Shaping a nanobody against a Eubacteriales endonuclease

One face of this endonuclease from Eubacteriales poses a mixed chemical problem. Small nonpolar side chains and exposed backbone lie among arginines and an aspartate, so a binder has to cover the greasy parts while leaving the polar groups with either water or a new partner. All structures and outcomes here are computed predictions, with no experiment to confirm them.

The target sequence is: MNYTYILTCADGTYYCGWTNDLDKRLKAHNQGKGAKYTRPRRPVVLSYYEAFETKQEAMRREYAIKHMSRTQKEHLIRETSPLRTGCLMPQSGTSSHSGRGFRP

The starting nanobody is: QWQLVESGGGLVQAGGSLRLSCTASGFTFSDFNMGWYRQTAGNEREWVAFIFRPGTTTYADSVKGRFTISRDNAKNTVYLQMNSLKPEDTAVYYCAAREPGRPSYSWGQGTPVTVSS

Computed backbone of the complex, before any changes:
């Protein structure tokens, strides 16, 4: 399974990436081995992800999300319902999404 | 002028517990992401625990399950409950604040913690 994800950094900015292993990738970011952007902005938390069968789909979605505004990214994160278990960032007033999720 | 003031450090035996406090003044505490870092002589400051303003927490692997970060926005205070302390936890502990959209942390003066074996 392949994932496109958004991290919230310690400075409140967002980082978008893709991976086949969310847990391993998040750990790498927090160890300073993830990306140049996230290294000085540690710690980071997983705020949003989407799952895909192929890496090409995840990479295409990553490109799309990277070109979104901050407000658009916040909308994606907020639309992951706070009523679902596994919300990684507290949110208010959002509707649920089928096939999307937060990690705890 | 705003400040971060740590307290609660000291000497404790291995296996013991301490609770650190960091009180903020002169700013809207609830708008800040807050954390605890620690530093030993000759090394860079190391992230220990962090709490985002919505309340989500994250921990360094070395302290996960032993340390708990919390905040009380009414008292402008962030806490670090440190349980099952080890000699490796000996360090100066720093409170840190990261205002959204700011390029750097604001730091307290530090509170020393010594864990004897």
């Amino acid at each position: 399974m392949n994932y496109t994800y958004i991290l919230t950094c310690a400075d409140g900015t967002y980082y978008c990436g893709w991976t086949n292993d969310l847990d391993k990738r998040l750990k790498a970011h927090n160890q300073g081995k993830g990306a140049k952007y996230t290294r000085p902005r540690r710690p980071v938390v997983l705020s949003y992800y989407e799952a895909f069968e192929t890496k090409q789909e995840a990479m295409r979605r990553e490109y799309a999300i990277k070109h979104m505004s901050r407000t658009q990214k916040e909308h994606l994160i907020r639309e992951t319902s706070p009523l679902r278990t596994g919300c990684l960032m507290p949110q208010s007033g959002t509707s649920s999404h089928s096939g999307r999720g937060f990690r705890p | 002028q705003w400040q971060l003031v740590e307290s609660g450090g000291g000497l404790v035996q291995a296996g013991g517990s301490l609770r650190l406090s960091c009180t903020a003044s002169g700013f809207t505490f609830s708008d800040f992401n807050m954390g605890w870092y620690r530093q030993t002589a000759g090394n860079e400051r190391e992230w220990v625990a962090f709490i985002f303003r919505p309340g989500t927490t994250t921990y360094a692997d070395s302290v996960k399950g032993r340390f708990t970060i919390s905040r009380d926005n009414a008292k402008n205070t962030v806490y670090l409950q440190m349980n099952s302390l080890k000699p490796e936890d000996t360090a100066v502990y720093y409170c840190a604040a990261r205002e959204p959209g700011r390029p750097s942390y604001s730091w307290g003066q530090g509170t020393p913690v010594t864990v004897s074996s």

Residues are numbered sequentially along each chain, without an antibody numbering scheme. Every edit is to the nanobody, whose binding loops are CDR1, CDR2 and CDR3. Each variant is built from the best design so far, called the template, and compared with it.

Problem: What does F52->H do in CDR2?

Solution: Predicted affinity decreases, and the template stays. F52 lies against the target's T8, C9, A10 and V45, while the histidine variant cannot be placed reliably. A smaller, more polar ring probably suits this largely nonpolar patch less well.

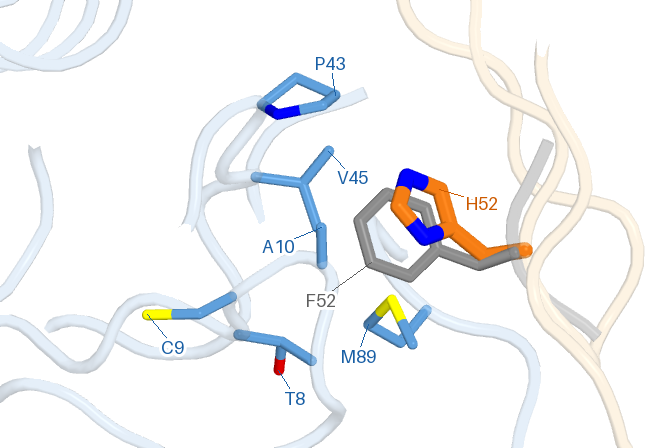
F52->H is laid onto the earlier pose, with the old side chain gray, the new one orange and target residues, including T8, A10 and V45, blue. Only one of the repeated predictions is pictured each time, with dashes for its possible hydrogen bonds; the text follows the consensus of the predictions, so the two can differ.

Problem: How does T57->I, further along CDR2, fare?

Solution: It brings a predicted gain and becomes the template. Neither side chain keeps steady contact with the target, so the effect seems indirect. The binder's F52 now also reaches target P43 and V44, and its framework residue W47 gains a hydrogen bond to the backbone of target N30.

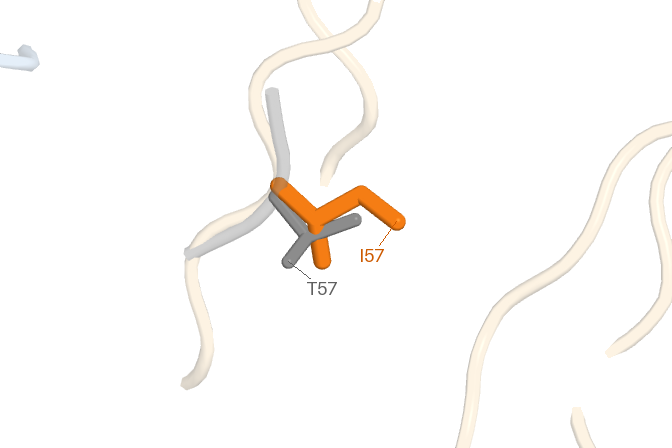
T57->I is shown with no target residue close enough to draw.

Problem: What follows from T58->V in CDR2 with P100->Y in CDR3?

Solution: Predicted affinity is far higher, and both edits carry forward. P100 has no steady partner, whereas Y100 rests against target G12 and R70, plausibly because a flat ring fits well against glycine and arginine. V58 keeps threonine's contact with target P43, though it and the binder's T56 lose target V45. This variant alone cannot separate the edits.

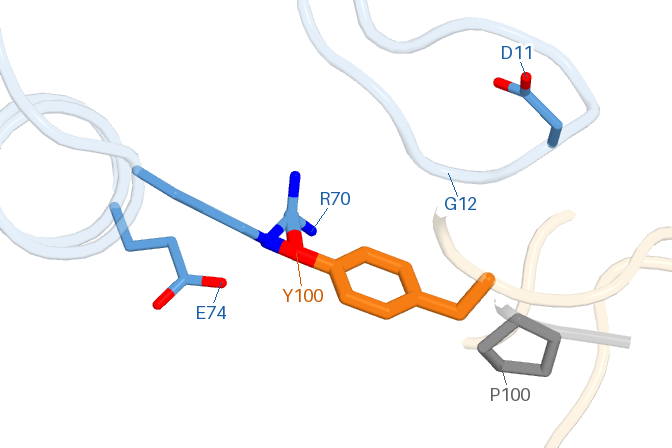
P100->Y appears beside target D11, G12, R70 and E74.

Problem: What happens with P54->T in CDR2?

Solution: The result is a predicted loss, so proline stays. Neither residue contacts the target steadily, but the binder's F52 loses target P43 and V44. Proline's restricted backbone may help hold that nearby ring in position.

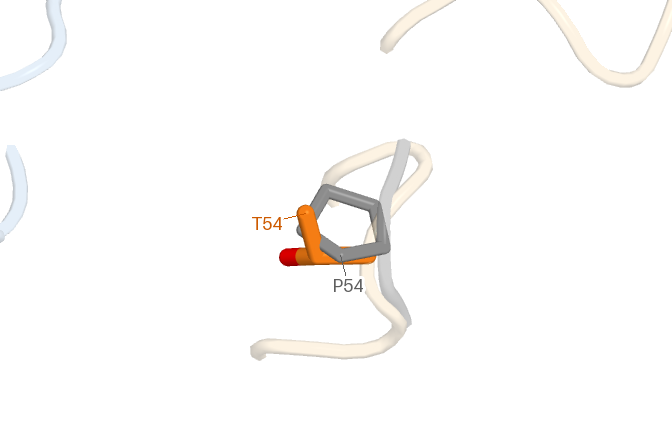
P54->T is shown without target residues, as none is close enough.

Problem: How do F52->L in CDR2 and E99->Y and Y100->K in CDR3 work together?

Solution: Predicted affinity is far lower, and the template stands. No dependable binding arrangement emerges. Leucine may cover less of the patch under F52, and lysine would put a positive charge where Y100 meets target R70. The binder's E99 only grazes target D11 beforehand, but no edit can be singled out.

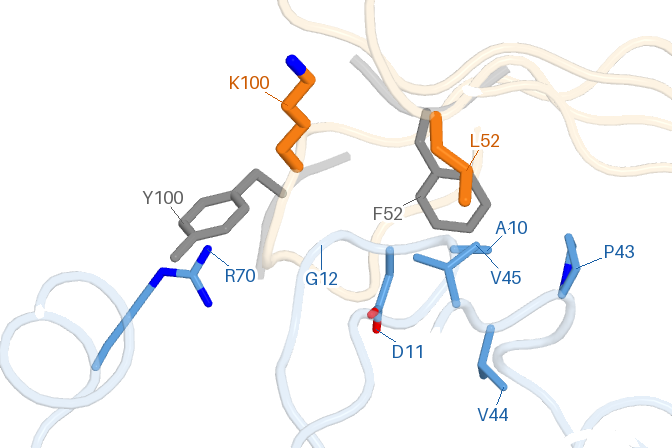
F52->L and Y100->K are overlaid on the earlier pose near target A10, G12, V45 and R70.

Problem: What about N33->D in CDR1 with Y100->F and Y105->N in CDR3?

Solution: The set gives a large predicted loss and is dropped. In the template, N33 hydrogen-bonds to the backbone of target A10, Y100 meets target G12 and R70, and Y105 brushes target R41. Aspartate lacks asparagine's hydrogen bond donor and adds negative charge near target D11, while phenylalanine lacks tyrosine's hydroxyl. These are only possible causes, since the variant's placement is uncertain.

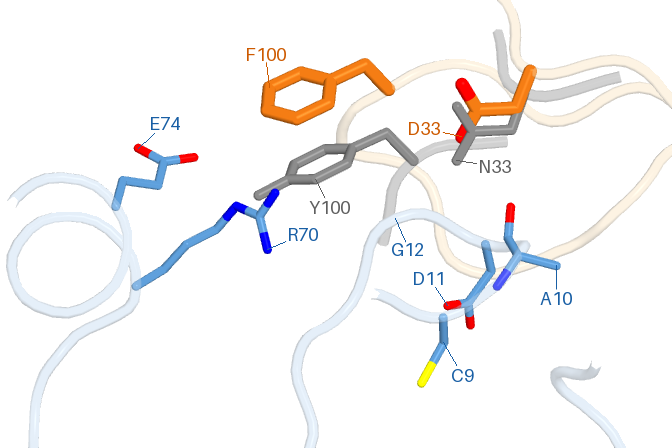
Y100->F and N33->D are laid onto the earlier pose beside target A10, D11 and R70.

Problem: Where do T56->A in CDR2 and E99->L and Y100->L in CDR3 lead?

Solution: Predicted affinity decreases, and none is kept. T56 sits against target P104, whereas alanine only skims target V45 and L88. Position 99 still grazes target D11. L100 keeps target R70, trades G12 for T13 and forms a backbone hydrogen bond with D11, so new contacts alone do not guarantee a gain.

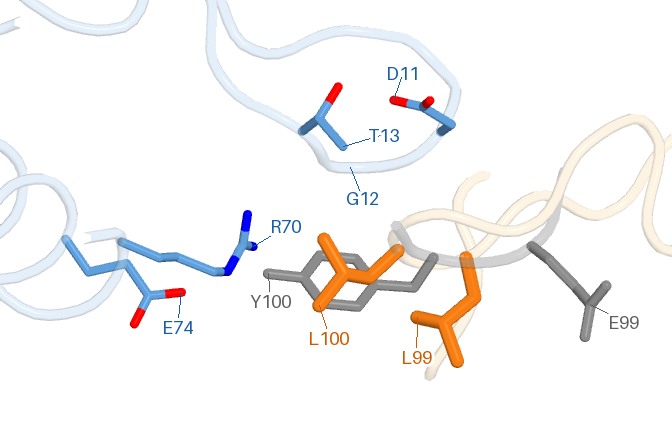
Y100->L and E99->L are drawn with target D11, G12, T13 and R70.

Problem: What comes of F52->V in CDR2 plus Y105->Q in CDR3?

Solution: A large predicted loss leaves the template in place. The variant has no trustworthy position on the target. F52 spans a broad patch while Y105 only brushes target R41, so shrinking the former to valine is the likelier cause, though it is not isolated.

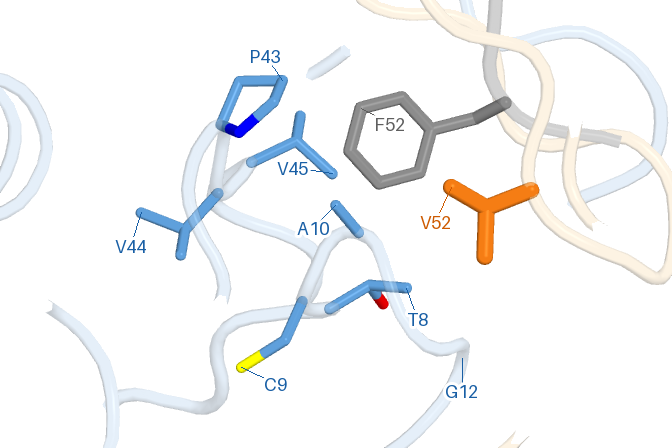
F52->V is shown among target T8, C9, A10, P43 and V45.

Problem: How does the design respond to F50->I in CDR2?

Solution: Predicted affinity decreases sharply, and F50 stays. Its ring covers target A10 and P43, and with isoleucine the complex cannot be modelled with confidence. Both side chains are hydrophobic, which suggests that the ring's shape and reach matter too.

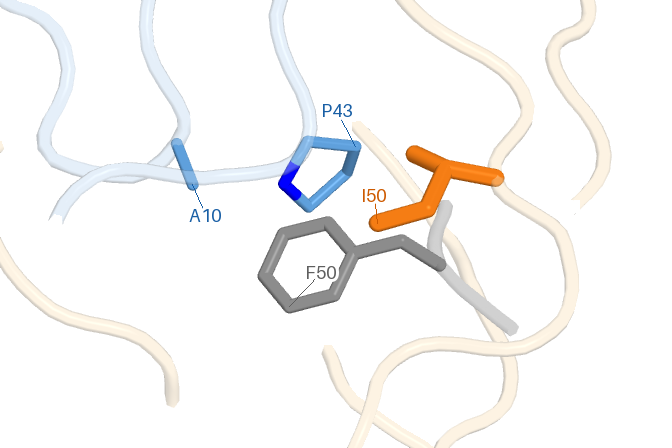
F50->I appears next to target A10 and P43.

Problem: What if CDR2 takes other aromatic rings, with F50->W and F52->Y?

Solution: Predicted affinity is much lower, so both phenylalanines remain. They share target A10 and P43, and their replacements find no reliable fit. Tryptophan's bulk or tyrosine's hydroxyl may be hard to accommodate in that shared space.

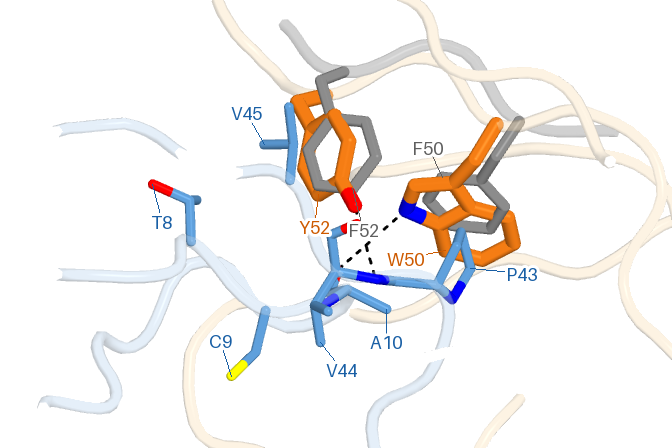
F52->Y and F50->W are drawn with target T8, A10, P43 and V45.

Problem: What do F29->V in CDR1 and E99->R and Y105->A in CDR3 produce?

Solution: Predicted affinity increases, and all three enter the template. Position 29 has no steady contact before or after, and A105 gives up tyrosine's light touch on target R41. R99 only grazes target D11, as glutamate does, but reversing the charge may ease repulsion. The binder's P103 gains target P40, while its F52 and R98 stop resting against target V44 and D11, respectively. Credit belongs to the set.

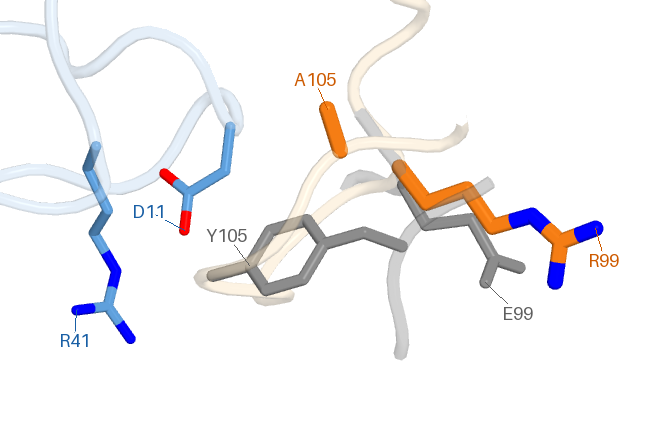
E99->R and Y105->A are shown with target D11 and R41.

Problem: What is the effect of S104->D in CDR3?

Solution: Predicted affinity is about the same, and the template keeps serine. Neither residue has a steady partner on the target, which may be why the added charge matters little.

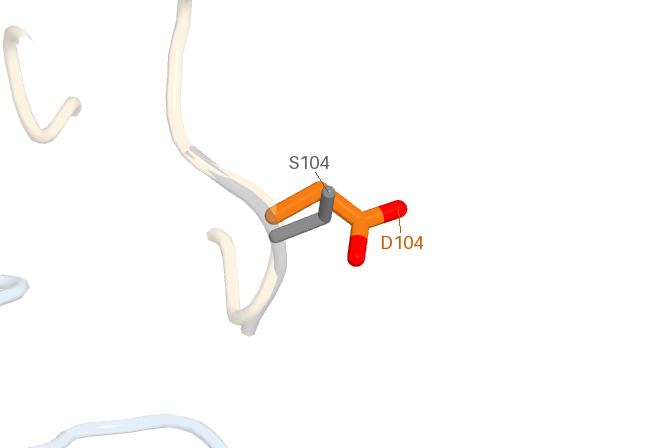
S104->D is shown with no target residue within drawing range.

Problem: And what of A105->M, next door in CDR3?

Solution: This is a predicted loss, so alanine stays. Neither side chain engages the target steadily, but the binder's P103 loses target P40 as its F52 regains target V44. Methionine may alter how CDR3 sits.

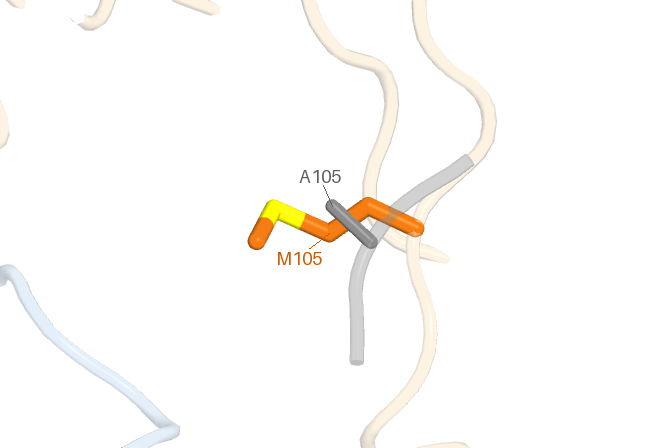
A105->M appears with no target residue near enough to include.

Problem: What does restoring threonine with V58->T do in CDR2?

Solution: Predicted affinity is essentially unchanged, and V58 remains. Threonine touches target V45 as well as P43, while the binder's F52 loses target P43. Either residue seems to serve, suggesting that P100->Y supplies most of the earlier paired gain.

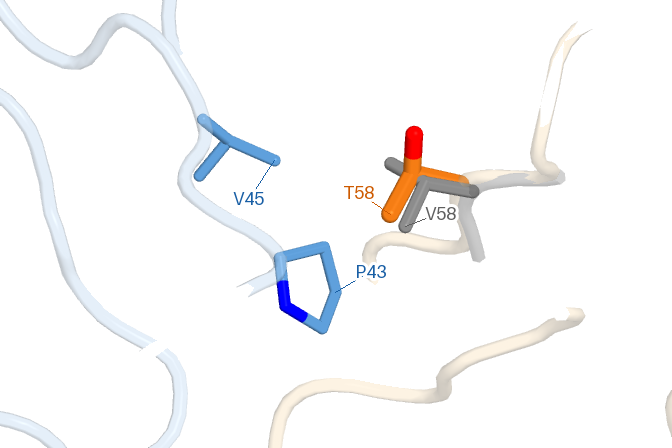
V58->T is drawn beside target P43 and V45.

Problem: How does T56->W in CDR2 combine with R98->Y and G101->H in CDR3?

Solution: Predicted affinity is lower, and the edits are set aside. W56 meets target T8, V45 and S47, replacing threonine's hydrogen bond to the backbone of target R103. Y98 lies against target A10 and D11 but lacks arginine's bonds to the backbone of target P40 and R42. H101 loses glycine's backbone bond with target D11. The binder shifts, and its Y100 leaves target G12 and T13. The added rings apparently fail to repay the lost hydrogen bonds.

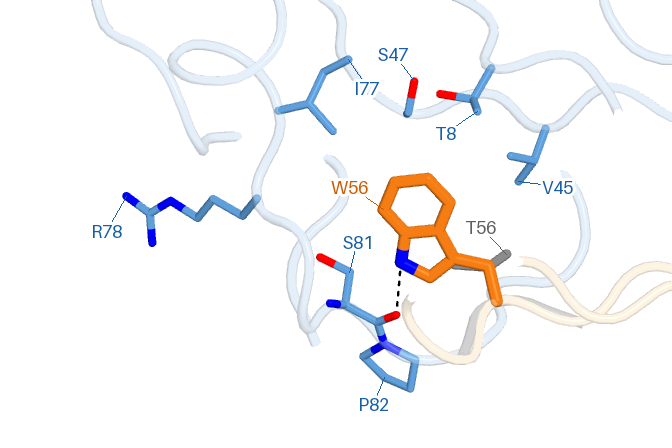
T56->W is shown near target T8, V45 and S47, with the old binder laid onto the new pose.

Problem: What results from F52->V and T56->L in CDR2 with R99->Y in CDR3?

Solution: The predicted loss is large, and the template holds. The binder shifts, with V52 reaching target T8 and V45 but missing C9, A10 and P43. L56 trades the bond to target R103 for contact with target V45, and position 99 still skims target D11. Losing the ring at 52 is a plausible contributor, consistent with the other variants there.

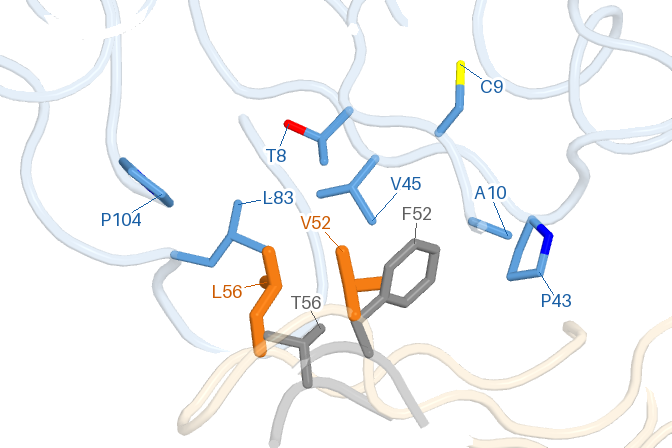
F52->V and T56->L appear among target T8, A10, P43, V45 and P104.

Problem: What does N33->V change in CDR1?

Solution: Predicted affinity decreases, so asparagine stays. Valine touches target A10, but its side chain cannot hydrogen-bond to that backbone as asparagine does, and the binder's F50 loses target A10. A hydrogen bond donor seems to suit this spot better.

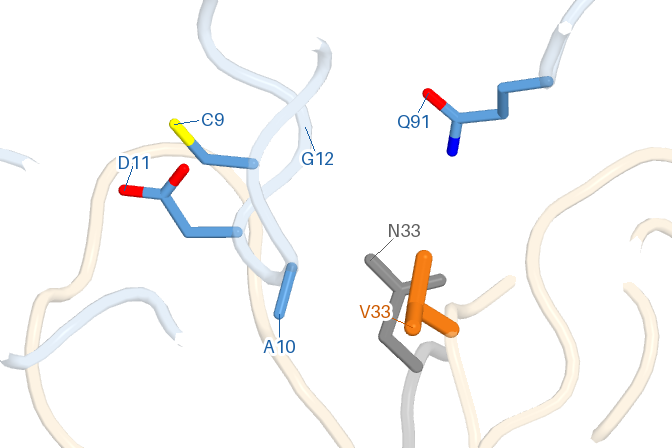
N33->V is drawn with target C9, A10, D11 and G12.

The best design overall carries F29->V, T57->I, T58->V, E99->R, P100->Y and Y105->A. Its predicted affinity is far higher than that of the starting nanobody, and its interface is modelled with confidence.

Its sequence is: QWQLVESGGGLVQAGGSLRLSCTASGFTVSDFNMGWYRQTAGNEREWVAFIFRPGTIVYADSVKGRFTISRDNAKNTVYLQMNSLKPEDTAVYYCAARRYGRPSASWGQGTPVTVSS

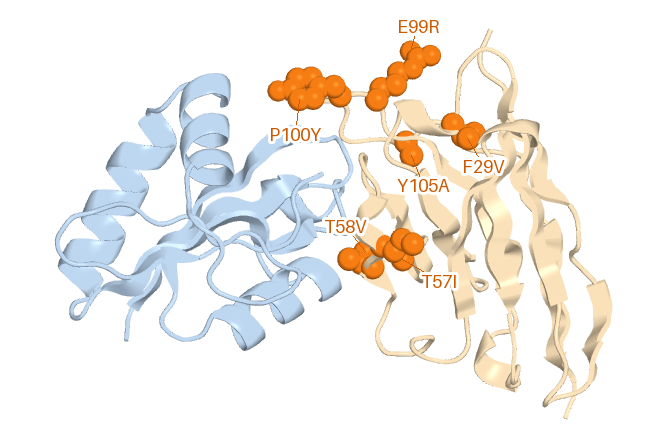
The final complex has the target in pale blue and the binder in pale orange, with side chains that differ from the start as orange spheres.

Against this target, the predictions favor a nonpolar center surrounded by hydrogen bonds to backbone. The binder's F50 and F52 form that center over target A10, P43 and V45, with valine or threonine alongside at 58. Tyrosine is favored at 100, where it finally lies against target G12, T13 and R70 and hydrogen-bonds to R70.

Around them, the binder's N33, T56 and G101 bond to the target backbone at A10, R103 and D11, respectively, and its R98 does so at target P40 and R42. The framework takes part too, although no variant tests it: Y37 and W47 bond to the backbone of target R42 and N30, while E44 and E46 form salt bridges with target R39 and R42.

The predictions also favor I57 and P54, perhaps for shaping CDR2, and V29, R99 and A105 as a group. They argue against making the central rings smaller, larger or more polar, against methionine at 105, and against trading hydrogen bonds to the target's backbone for extra nonpolar contact.